Substitutions in an antibody Fv against a Streptomyces XRE-family regulator

An asparagine near the start of a helix, flanked by aspartates and hydrophobic side chains, marks this site on a Streptomyces transcriptional regulator with an XRE-family helix-turn-helix domain. All structures and binding outcomes here are computational estimates, and none has been measured.

Target sequence: MKMRAARRTARLTQQQLADRIECEVKSISRWENGYRAPDLNDLIRIADALGVPLADLVRDPAAGAGDPPAAGR

Starting Fv: VH: QVQLQESGPGLVKPSETLSLTCTVSGYSIKKRYSWGWIRQPPGKGLEWIGSIAALNVTFYNPSLKTRVTISVDTSKNQFSLKLSSVTAADTAVYYCARLKYKLSAGFTSLSLTIGIWGQGTMVTVSS VL: QSALTQPPSASGSPGQSVTISCTGTSSDVGGYYYVSWYQQHPGKAPKLMIYEDSKRASGVPDRFSGSKSGNTASLTVSGLQAEDEADYYCSSANRNFTVVFGGGTKLTVL

Backbone model:
């Protein structure tokens, strides 16, 4: 999933990302594993904390099919 | 109870800037939602102008993008619209609204709801 | 950016069912993009009726239902009542968070 790949590229643990955006680590885990849907404001804060454009987190898998997943998928 | 109320001049001269403010009560504009403007020319349909979300990230209707600015004043719990270089075509009822954008689990679907609307304010562009 | 296509008008007698269509493309209505529906009485702000294709907003009677097939979403009003006479708009957002509306359908109760 694109959020996990971006987080690992930034070399952050789930706990470190959770601390940066001031949320519980289980929210990160649930979003990354697909158990919970994030809202737009969650994604904006994640993109800011990871230093990536918002579009990188929401790119349609079909539209961006040439992008390899980050390690740790 | 969350309420949205538009304010601003009802008459604007051609080529000038239309400026509106939405006052939000009962909810902090920095929390979970996005805040936006929708307009409706007399007798016509709805047109989304733009939205502002967390960290002042904005999204604009591509047809209006060069003329639109939406901003937030968190100290007053207000957000605003400026539309520059107006013409008679910009005559409409202007609504402020609270929007929610949500991706499905797995990030494969996008949901938009516009759950709370202001009453609307008529803005006429006339000499 | 294209508006979503709705019939300009629809009508039915009290007690009947009426369906209003909303047709777009795979980039604004099809599979990945949820549709919402709004009711607007004259002189009033729109009111959210249906979201995520088929979910009713709080306080909306169960005689309002939504569905989607391919690139066409549908709003069905069953047990038609005089108060259902209003304009109805569909709406969606794309992956760039751009919001589009249909042109609106005036529903008349005969």
């Amino acid at each position: 999933m694109k959020m996990r790949a971006a987080r690992r590229t930034a070399r952050l643990t789930q706990q470190q990302l959770a601390d940066r955006i001031e949320c519980e680590v289980k929210s990160i885990s649930r979003w990354e594993n697909g158990y919970r849907a994030p809202d737009l404001n969650d994604l904006i804060r994640i993109a800011d904390a990871l230093g990536v454009p918002l579009a990188d987190l929401v790119r349609d898998p079909a539209a961006g099919a040439g992008d390899p997943p980050a390690a740790g998928r | 109870q969350v309420q949205l109320q538009e304010s601003g001049p009802g008459l604007v001269k051609p080529s000038e800037t239309l400026s509106l403010t939405c006052t939000v009560s009962g909810y902090s504009i920095k929390k979970r939602y996005s805040w936006g403007w929708i307009r409706q020319p007399p007798g016509k349909g709805l047109e989304w102008i733009g939205s502002i979300a967390a960290l002042n990230v904005t999204f604009y209707n591509p047809s209006l993008k060069t003329r639109v600015t939406i901003s937030v004043d968190t100290s007053k719990n207000q957000f605003s619209l400026k539309l520059s270089s107006v013409t008679a075509a910009d005559t409409a009822v202007y609504y402020c609204a609270r929007l929610k954008y949500k991706l499905s689990a797995g990030f494969t679907s996008l949901s938009l709801t516009i759950g709370i609307w202001g009453q609307g304010t008529m803005v006429t562009v006339s000499s | 950016q294209s508006a979503l296509t709705q019939p300009p008008s629809a009508s039915g007698s009290p007690g009947q069912s009426v369906t209003i269509s909303c047709t777009g493309t795979s980039s604004d209505v099809g599979g990945y993009y949820y549709v919402s529906w709004y009711q607007q009485h004259p002189g009033k702000a729109p009111k959210l009726m249906i979201y995520e294709d088929s979910k009713r907003a709080s306080g909306v009677p169960d005689r309002f239902s939504g569905s989607k097939s391919g690139n066409t979403a549908s709003l069905t009003v069953s047990g038609l009542q005089a108060e259902d006479e209003a304009d109805y708009y569909c709406s969606s957002a794309n992956r760039n968070f751009t919001v589009v509306f249909g042109g609106g359908t005036k529903l008349t109760v005969l």

HC and LC denote the binder's heavy and light chains, each numbered sequentially; residues without a chain label belong to the target. Initially, the HC backbone hydrogen-bonds to that asparagine, Asn41, while aromatic residues from both chains cover Leu40. Each mutant is made from and compared with the reference, the best design so far.

LC G31R replaces a CDR-L1 glycine with no stable target contact. It is expected to enhance affinity and becomes the reference. The arginine also lacks a stable contact, but HC Phe107 gains Met3 and Trp31, and LC Tyr32 reaches Ala62, suggesting an indirect effect.

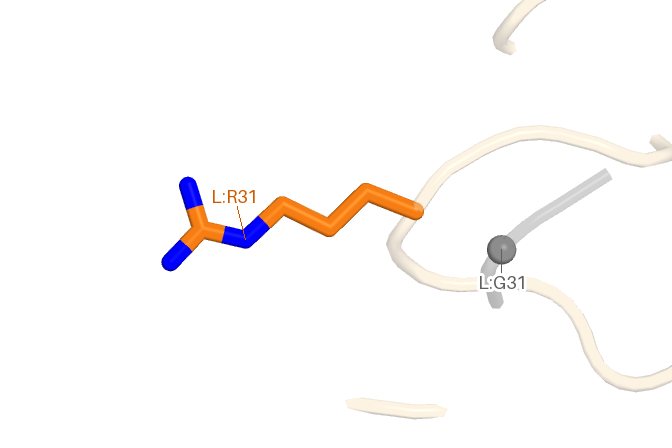
LC G31R, with the old side chain gray and the new orange; target residues, blue in close-ups, are too distant to appear here. Only one of the repeated predictions is pictured each time, with dashes for its possible hydrogen bonds; the text goes by what most predictions agree on, which may be fewer bonds.

HC A53W/L55R changes two CDR-H2 residues: the alanine grazes Leu40, Asn41 and Ile44, and the leucine rests against Ile44 and Asp48. A large reduction in affinity is expected. No reliable pose emerges, perhaps because tryptophan crowds the helix or arginine suits Ile44 poorly.

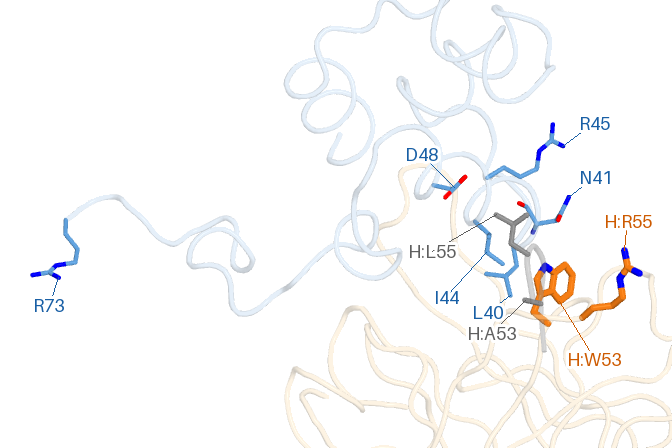
HC A53W/L55R with Leu40, Asn41, Ile44, Arg45 and Asp48.

HC R32Q/LC F97L replaces an arginine salt-bridged to Asp39 and a phenylalanine touching Leu40, Leu54 and Val58. The pair is expected to reduce affinity. In a shifted pose, glutamine only brushes Asp39, and leucine retains just Leu40. Lost charge and reduced hydrophobic coverage may both contribute.

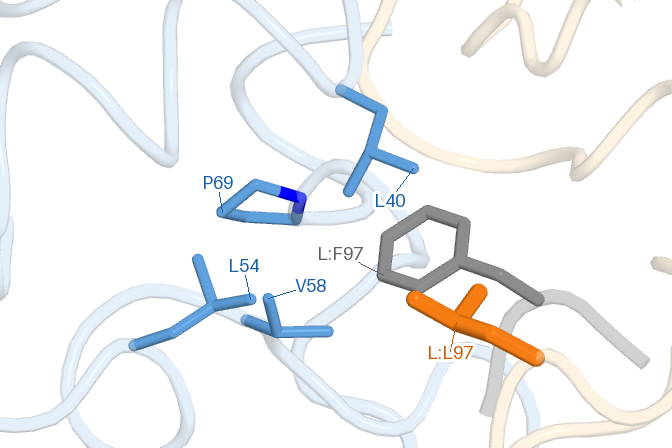
LC F97L with Leu40, Leu54 and Val58.

HC V57Y/Y101F alters a valine against Ile44 and a tyrosine that covers Leu40 and pairs with its backbone. Affinity is expected to be enhanced, and both substitutions are carried forward. HC Tyr57 spans Ile44 and Leu54, while HC Phe101 preserves the earlier contacts without a hydroxyl. HC Arg32 adds a salt bridge to Asp42, and HC Ala53 settles against Leu40. Broader hydrophobic coverage plausibly helps, although neither substitution is tested alone.

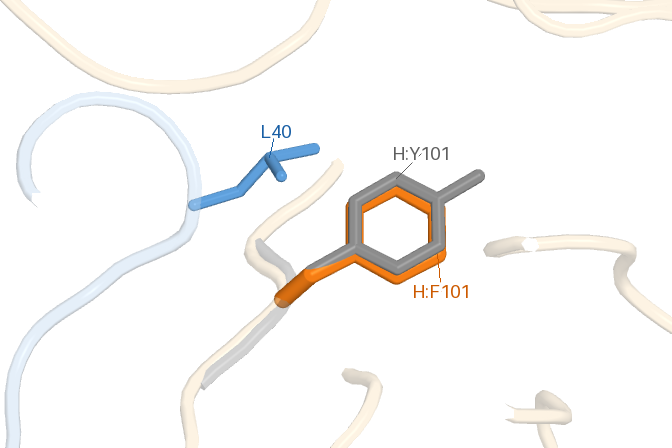
HC Y101F with Leu40.

LC Y32M exchanges a ring lying against Pro61 and Ala62 for a flexible chain. This is expected to reduce affinity. Methionine finds no lasting partner, the pose moves, and HC Phe107 loses Met1 and Trp31. A flat ring probably fits the proline better.

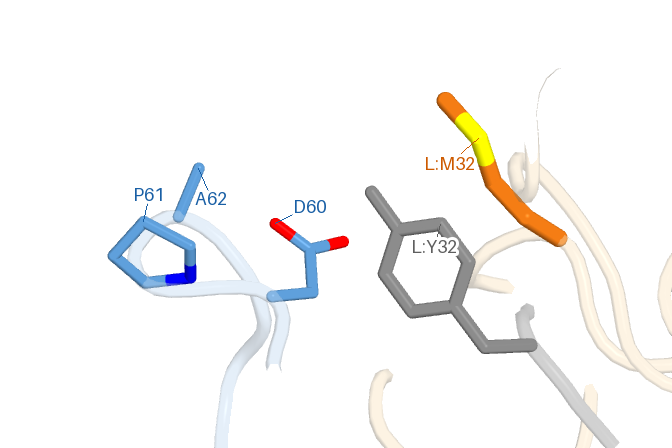
LC Y32M with Asp60, Pro61 and Ala62.

In HC A105G/LC G30R, the original alanine touches Arg36, while the original glycine has no steady partner. Reduced affinity is predicted. Neither new residue engages the target, and the shifted pose separates LC Tyr32 from Pro61 and LC Phe97 from Leu54. Glycine may loosen CDR-H3, but its share is unresolved.

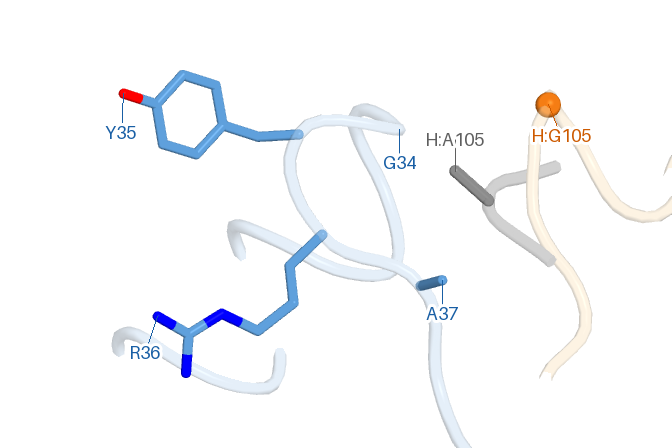
HC A105G with Gly34, Tyr35, Arg36 and Ala37.

HC A105L/LC R95S changes the same alanine and an arginine that hydrogen-bonds to the Val58 backbone and lies against Asp60. The mutant is expected to reduce affinity. Leucine makes no stable contact, and serine merely skims Ala62 and Ala63. The altered pose gains CDR-H1 backbone hydrogen bonds, which apparently fail to offset lost packing at Leu40, Leu54 and Val58.

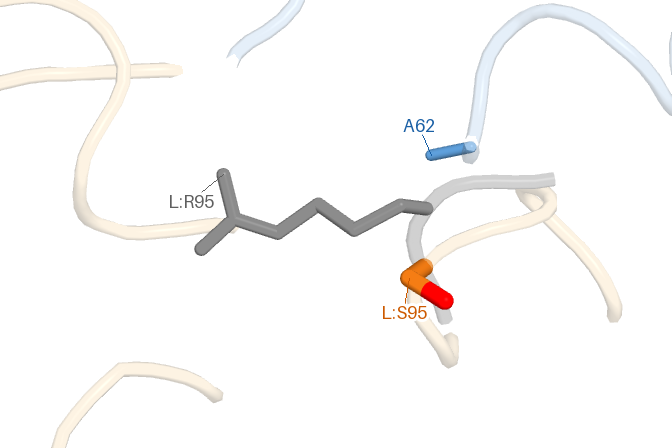
LC R95S with Ala62, the old binder superimposed on the new pose.

HC F59I/T108D replaces a phenylalanine covering Leu40, Ile44 and Leu54 and a threonine against Pro61. Together they are expected to reduce affinity greatly. The pose changes, isoleucine holds none of the ring's contacts, and aspartate scarcely reaches Arg59. Shorter reach and a charge introduced near Pro61 are both plausible causes.

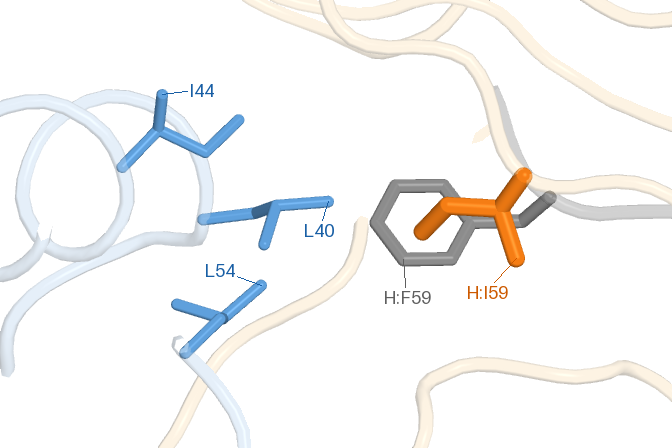
HC F59I with Leu40, Ile44 and Leu54.

HC A54N alters an alanine that touches Asn41 and hydrogen-bonds to it through the main chain. Expected to enhance affinity, it joins the reference. The new amide bonds to both the backbone and side chain of Asn41, and the residue also meets Ile44. HC Tyr57 gains a hydrogen bond to Asp48. These polar matches seem to outweigh HC Leu55 losing its contacts and HC Arg32 approaching the like-charged Arg45.

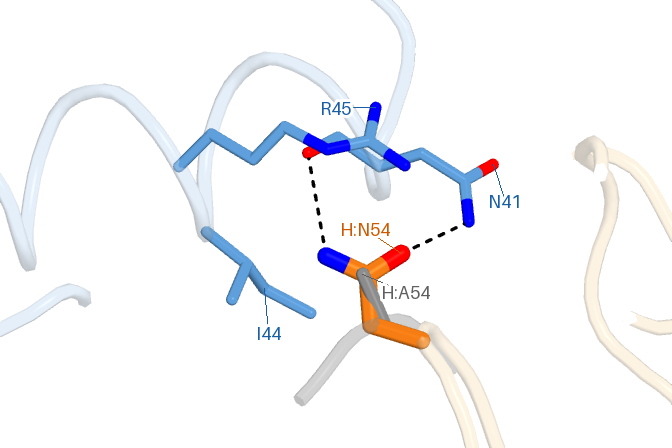
HC A54N with Asn41, Ile44 and Arg45.

HC R32K replaces the arginine now bridging Asp39 and Asp42 near Arg45. The expected result is reduced affinity. Lysine pairs only with Asp39, and HC Asn54 loses its side-chain bonds to Asn41. The broad guanidinium group probably spans the aspartates as a single amine cannot.

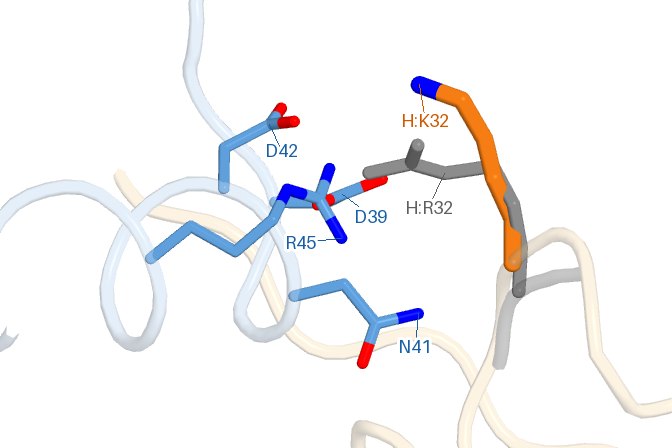
HC R32K with Asp39, Asn41, Asp42 and Arg45.

HC Y57R/LC F97R replaces the tyrosine contacting Ile44 and Asp48 and the phenylalanine over Leu40, Leu54 and Val58. Predicted affinity falls sharply. HC Arg57 keeps only Ile44, and LC Arg97 just grazes Ala55 in a displaced pose. Charge likely suits this hydrophobic patch poorly, even though LC Arg95 gains a salt bridge to Asp60.

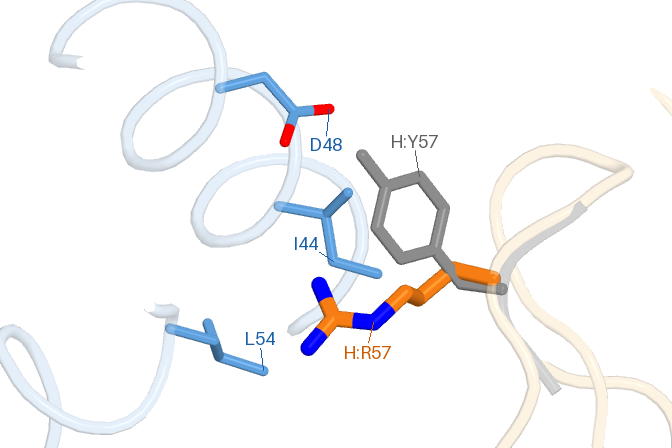
HC Y57R with Ile44, Asp48 and Leu54.

HC Y33R/LC Y32A changes two tyrosines, the first bonded through its backbone to Asn41 and the second resting on Pro61. It is expected to reduce affinity markedly. Both interactions disappear, as does the bond from LC Tyr33 to Asp60, suggesting a looser hold on helix and loop alike.

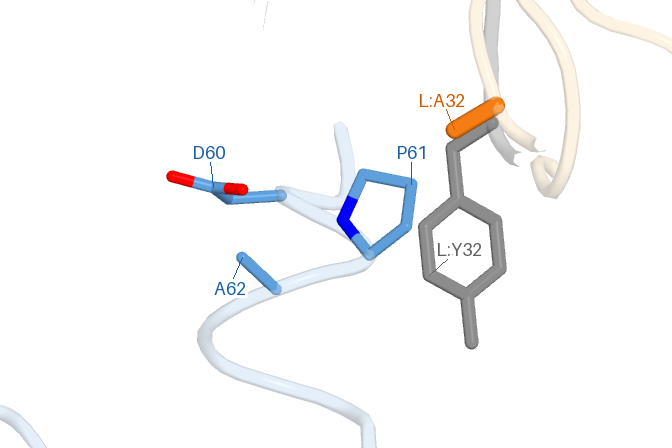
LC Y32A with Asp60, Pro61 and Ala62.

LC R31G returns an arginine with no stable target contact to glycine. The expected reduction in affinity is large. The pose moves, parting HC Tyr57 from Asp48, HC Phe107 from Trp31 and HC Thr108 from Pro61. Direct contacts do not explain the arginine's value; it may influence loop shape.

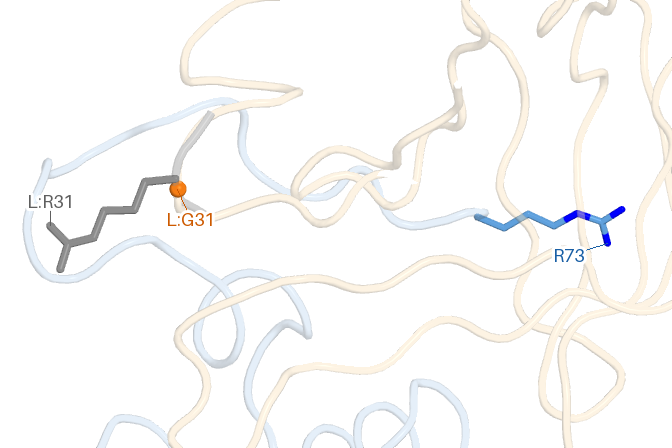
LC R31G with Arg73.

HC F59Y adds a hydroxyl to the ring touching Leu40 and Leu54. Affinity is expected to be essentially unchanged, and the reference keeps phenylalanine. Tyrosine retains Leu40 but not Leu54, so an aromatic ring against Leu40 may suffice.

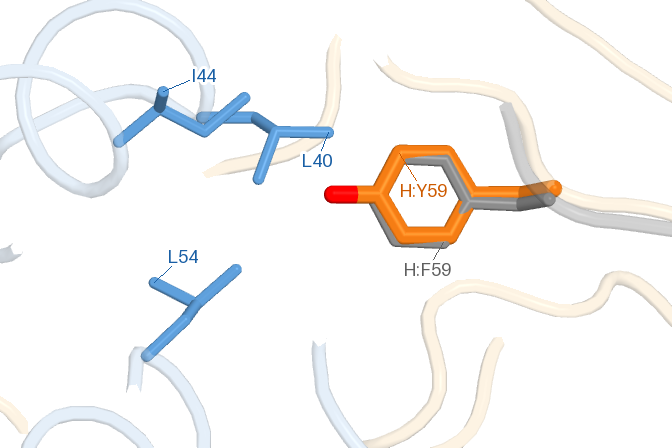
HC F59Y with Leu40, Ile44 and Leu54.

HC S104D/G106I replaces a serine lightly touching Ala37 and Pro38 and a glycine skimming Met1 and Gly34. These substitutions are expected to reduce affinity. Aspartate only brushes Ala37; isoleucine meets Gly34, but HC Leu103 loses packing against Pro38, and HC Phe107 loses Met1 and Met3. Added bulk or charge may unseat these neighbours.

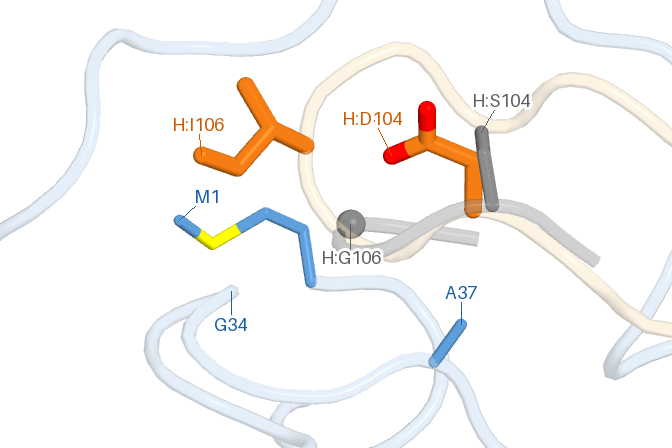
HC S104D/G106I with Met1, Gly34 and Ala37.

HC A105Y enlarges an alanine that now sits against Gly34. Lower affinity is predicted. Tyrosine forms no lasting contact, and HC Leu103 loses its packing against Pro38. Since glycine and leucine also lose contact here, a methyl group appears to fit best.

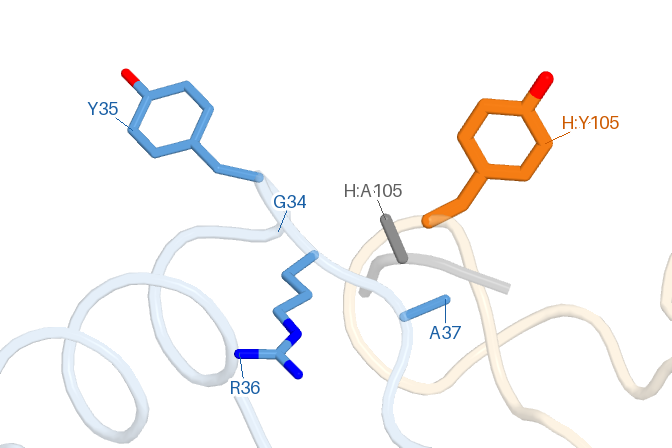
HC A105Y with Gly34, Tyr35, Arg36 and Ala37.

LC R95M replaces the arginine that bonds to the Val58 backbone and lies along Val58 and Asp60. It is expected to reduce affinity strongly. Methionine keeps only the Val58 packing, and contacts elsewhere with Asp48, Trp31 and Asp60 lapse. As with serine, the likely deficit is a long, positive hydrogen-bond donor beside Asp60.

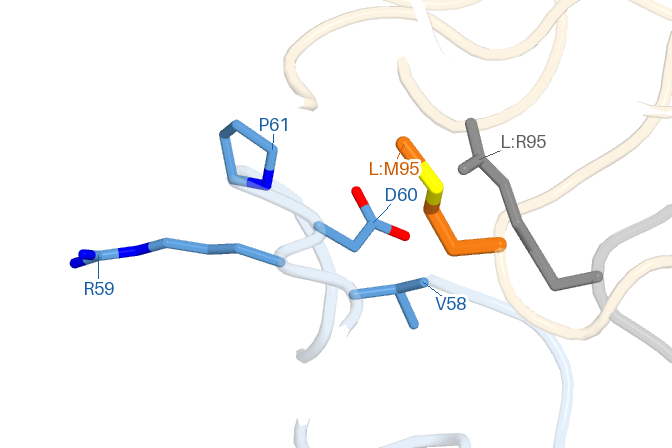
LC R95M with Val58, Arg59, Asp60 and Pro61.

The best design overall combines HC A54N/V57Y/Y101F with LC G31R. Its interface is confidently modelled, and the substitutions together are expected to enhance affinity greatly over the starting Fv.

Final Fv: VH: QVQLQESGPGLVKPSETLSLTCTVSGYSIKKRYSWGWIRQPPGKGLEWIGSIANLNYTFYNPSLKTRVTISVDTSKNQFSLKLSSVTAADTAVYYCARLKFKLSAGFTSLSLTIGIWGQGTMVTVSS VL: QSALTQPPSASGSPGQSVTISCTGTSSDVGRYYYVSWYQQHPGKAPKLMIYEDSKRASGVPDRFSGSKSGNTASLTVSGLQAEDEADYYCSSANRNFTVVFGGGTKLTVL

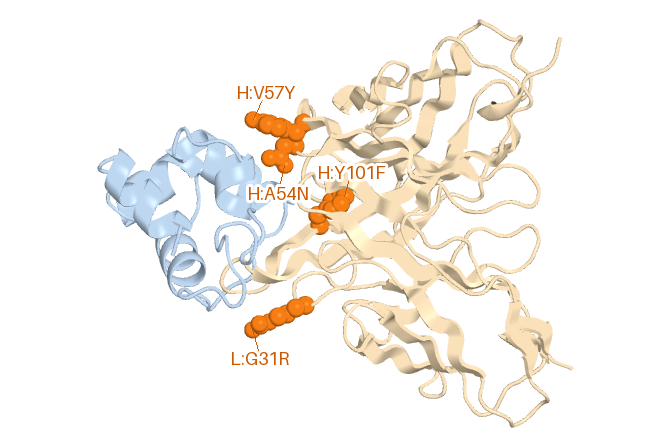
The final complex, with the target pale blue, the binder pale orange and side chains that differ from the start as orange spheres.

Against this target, the predictions favor aromatic residues at HC 57, 59 and 101 and LC 97 over the hydrophobic patch of Leu40, Ile44, Leu54 and Val58. At its polar edge, they favor HC Arg32 for Asp39 and Asp42, HC Asn54 for Asn41, and HC Tyr57 for Asp48. HC Leu103 and HC Phe107 supply hydrophobic packing around Pro38 and Leu43, preferably with small residues between them and alanine at HC 105. The stretch from Val58 to Pro61 is best met by LC Arg95, LC Tyr32 and LC Tyr33, with LC Arg31 apparently helping indirectly. The predictions disfavor smaller or charged replacements for the rings on the patch, bulk at the CDR-H3 tip, and the pairing of tryptophan and arginine at HC 53 and 55.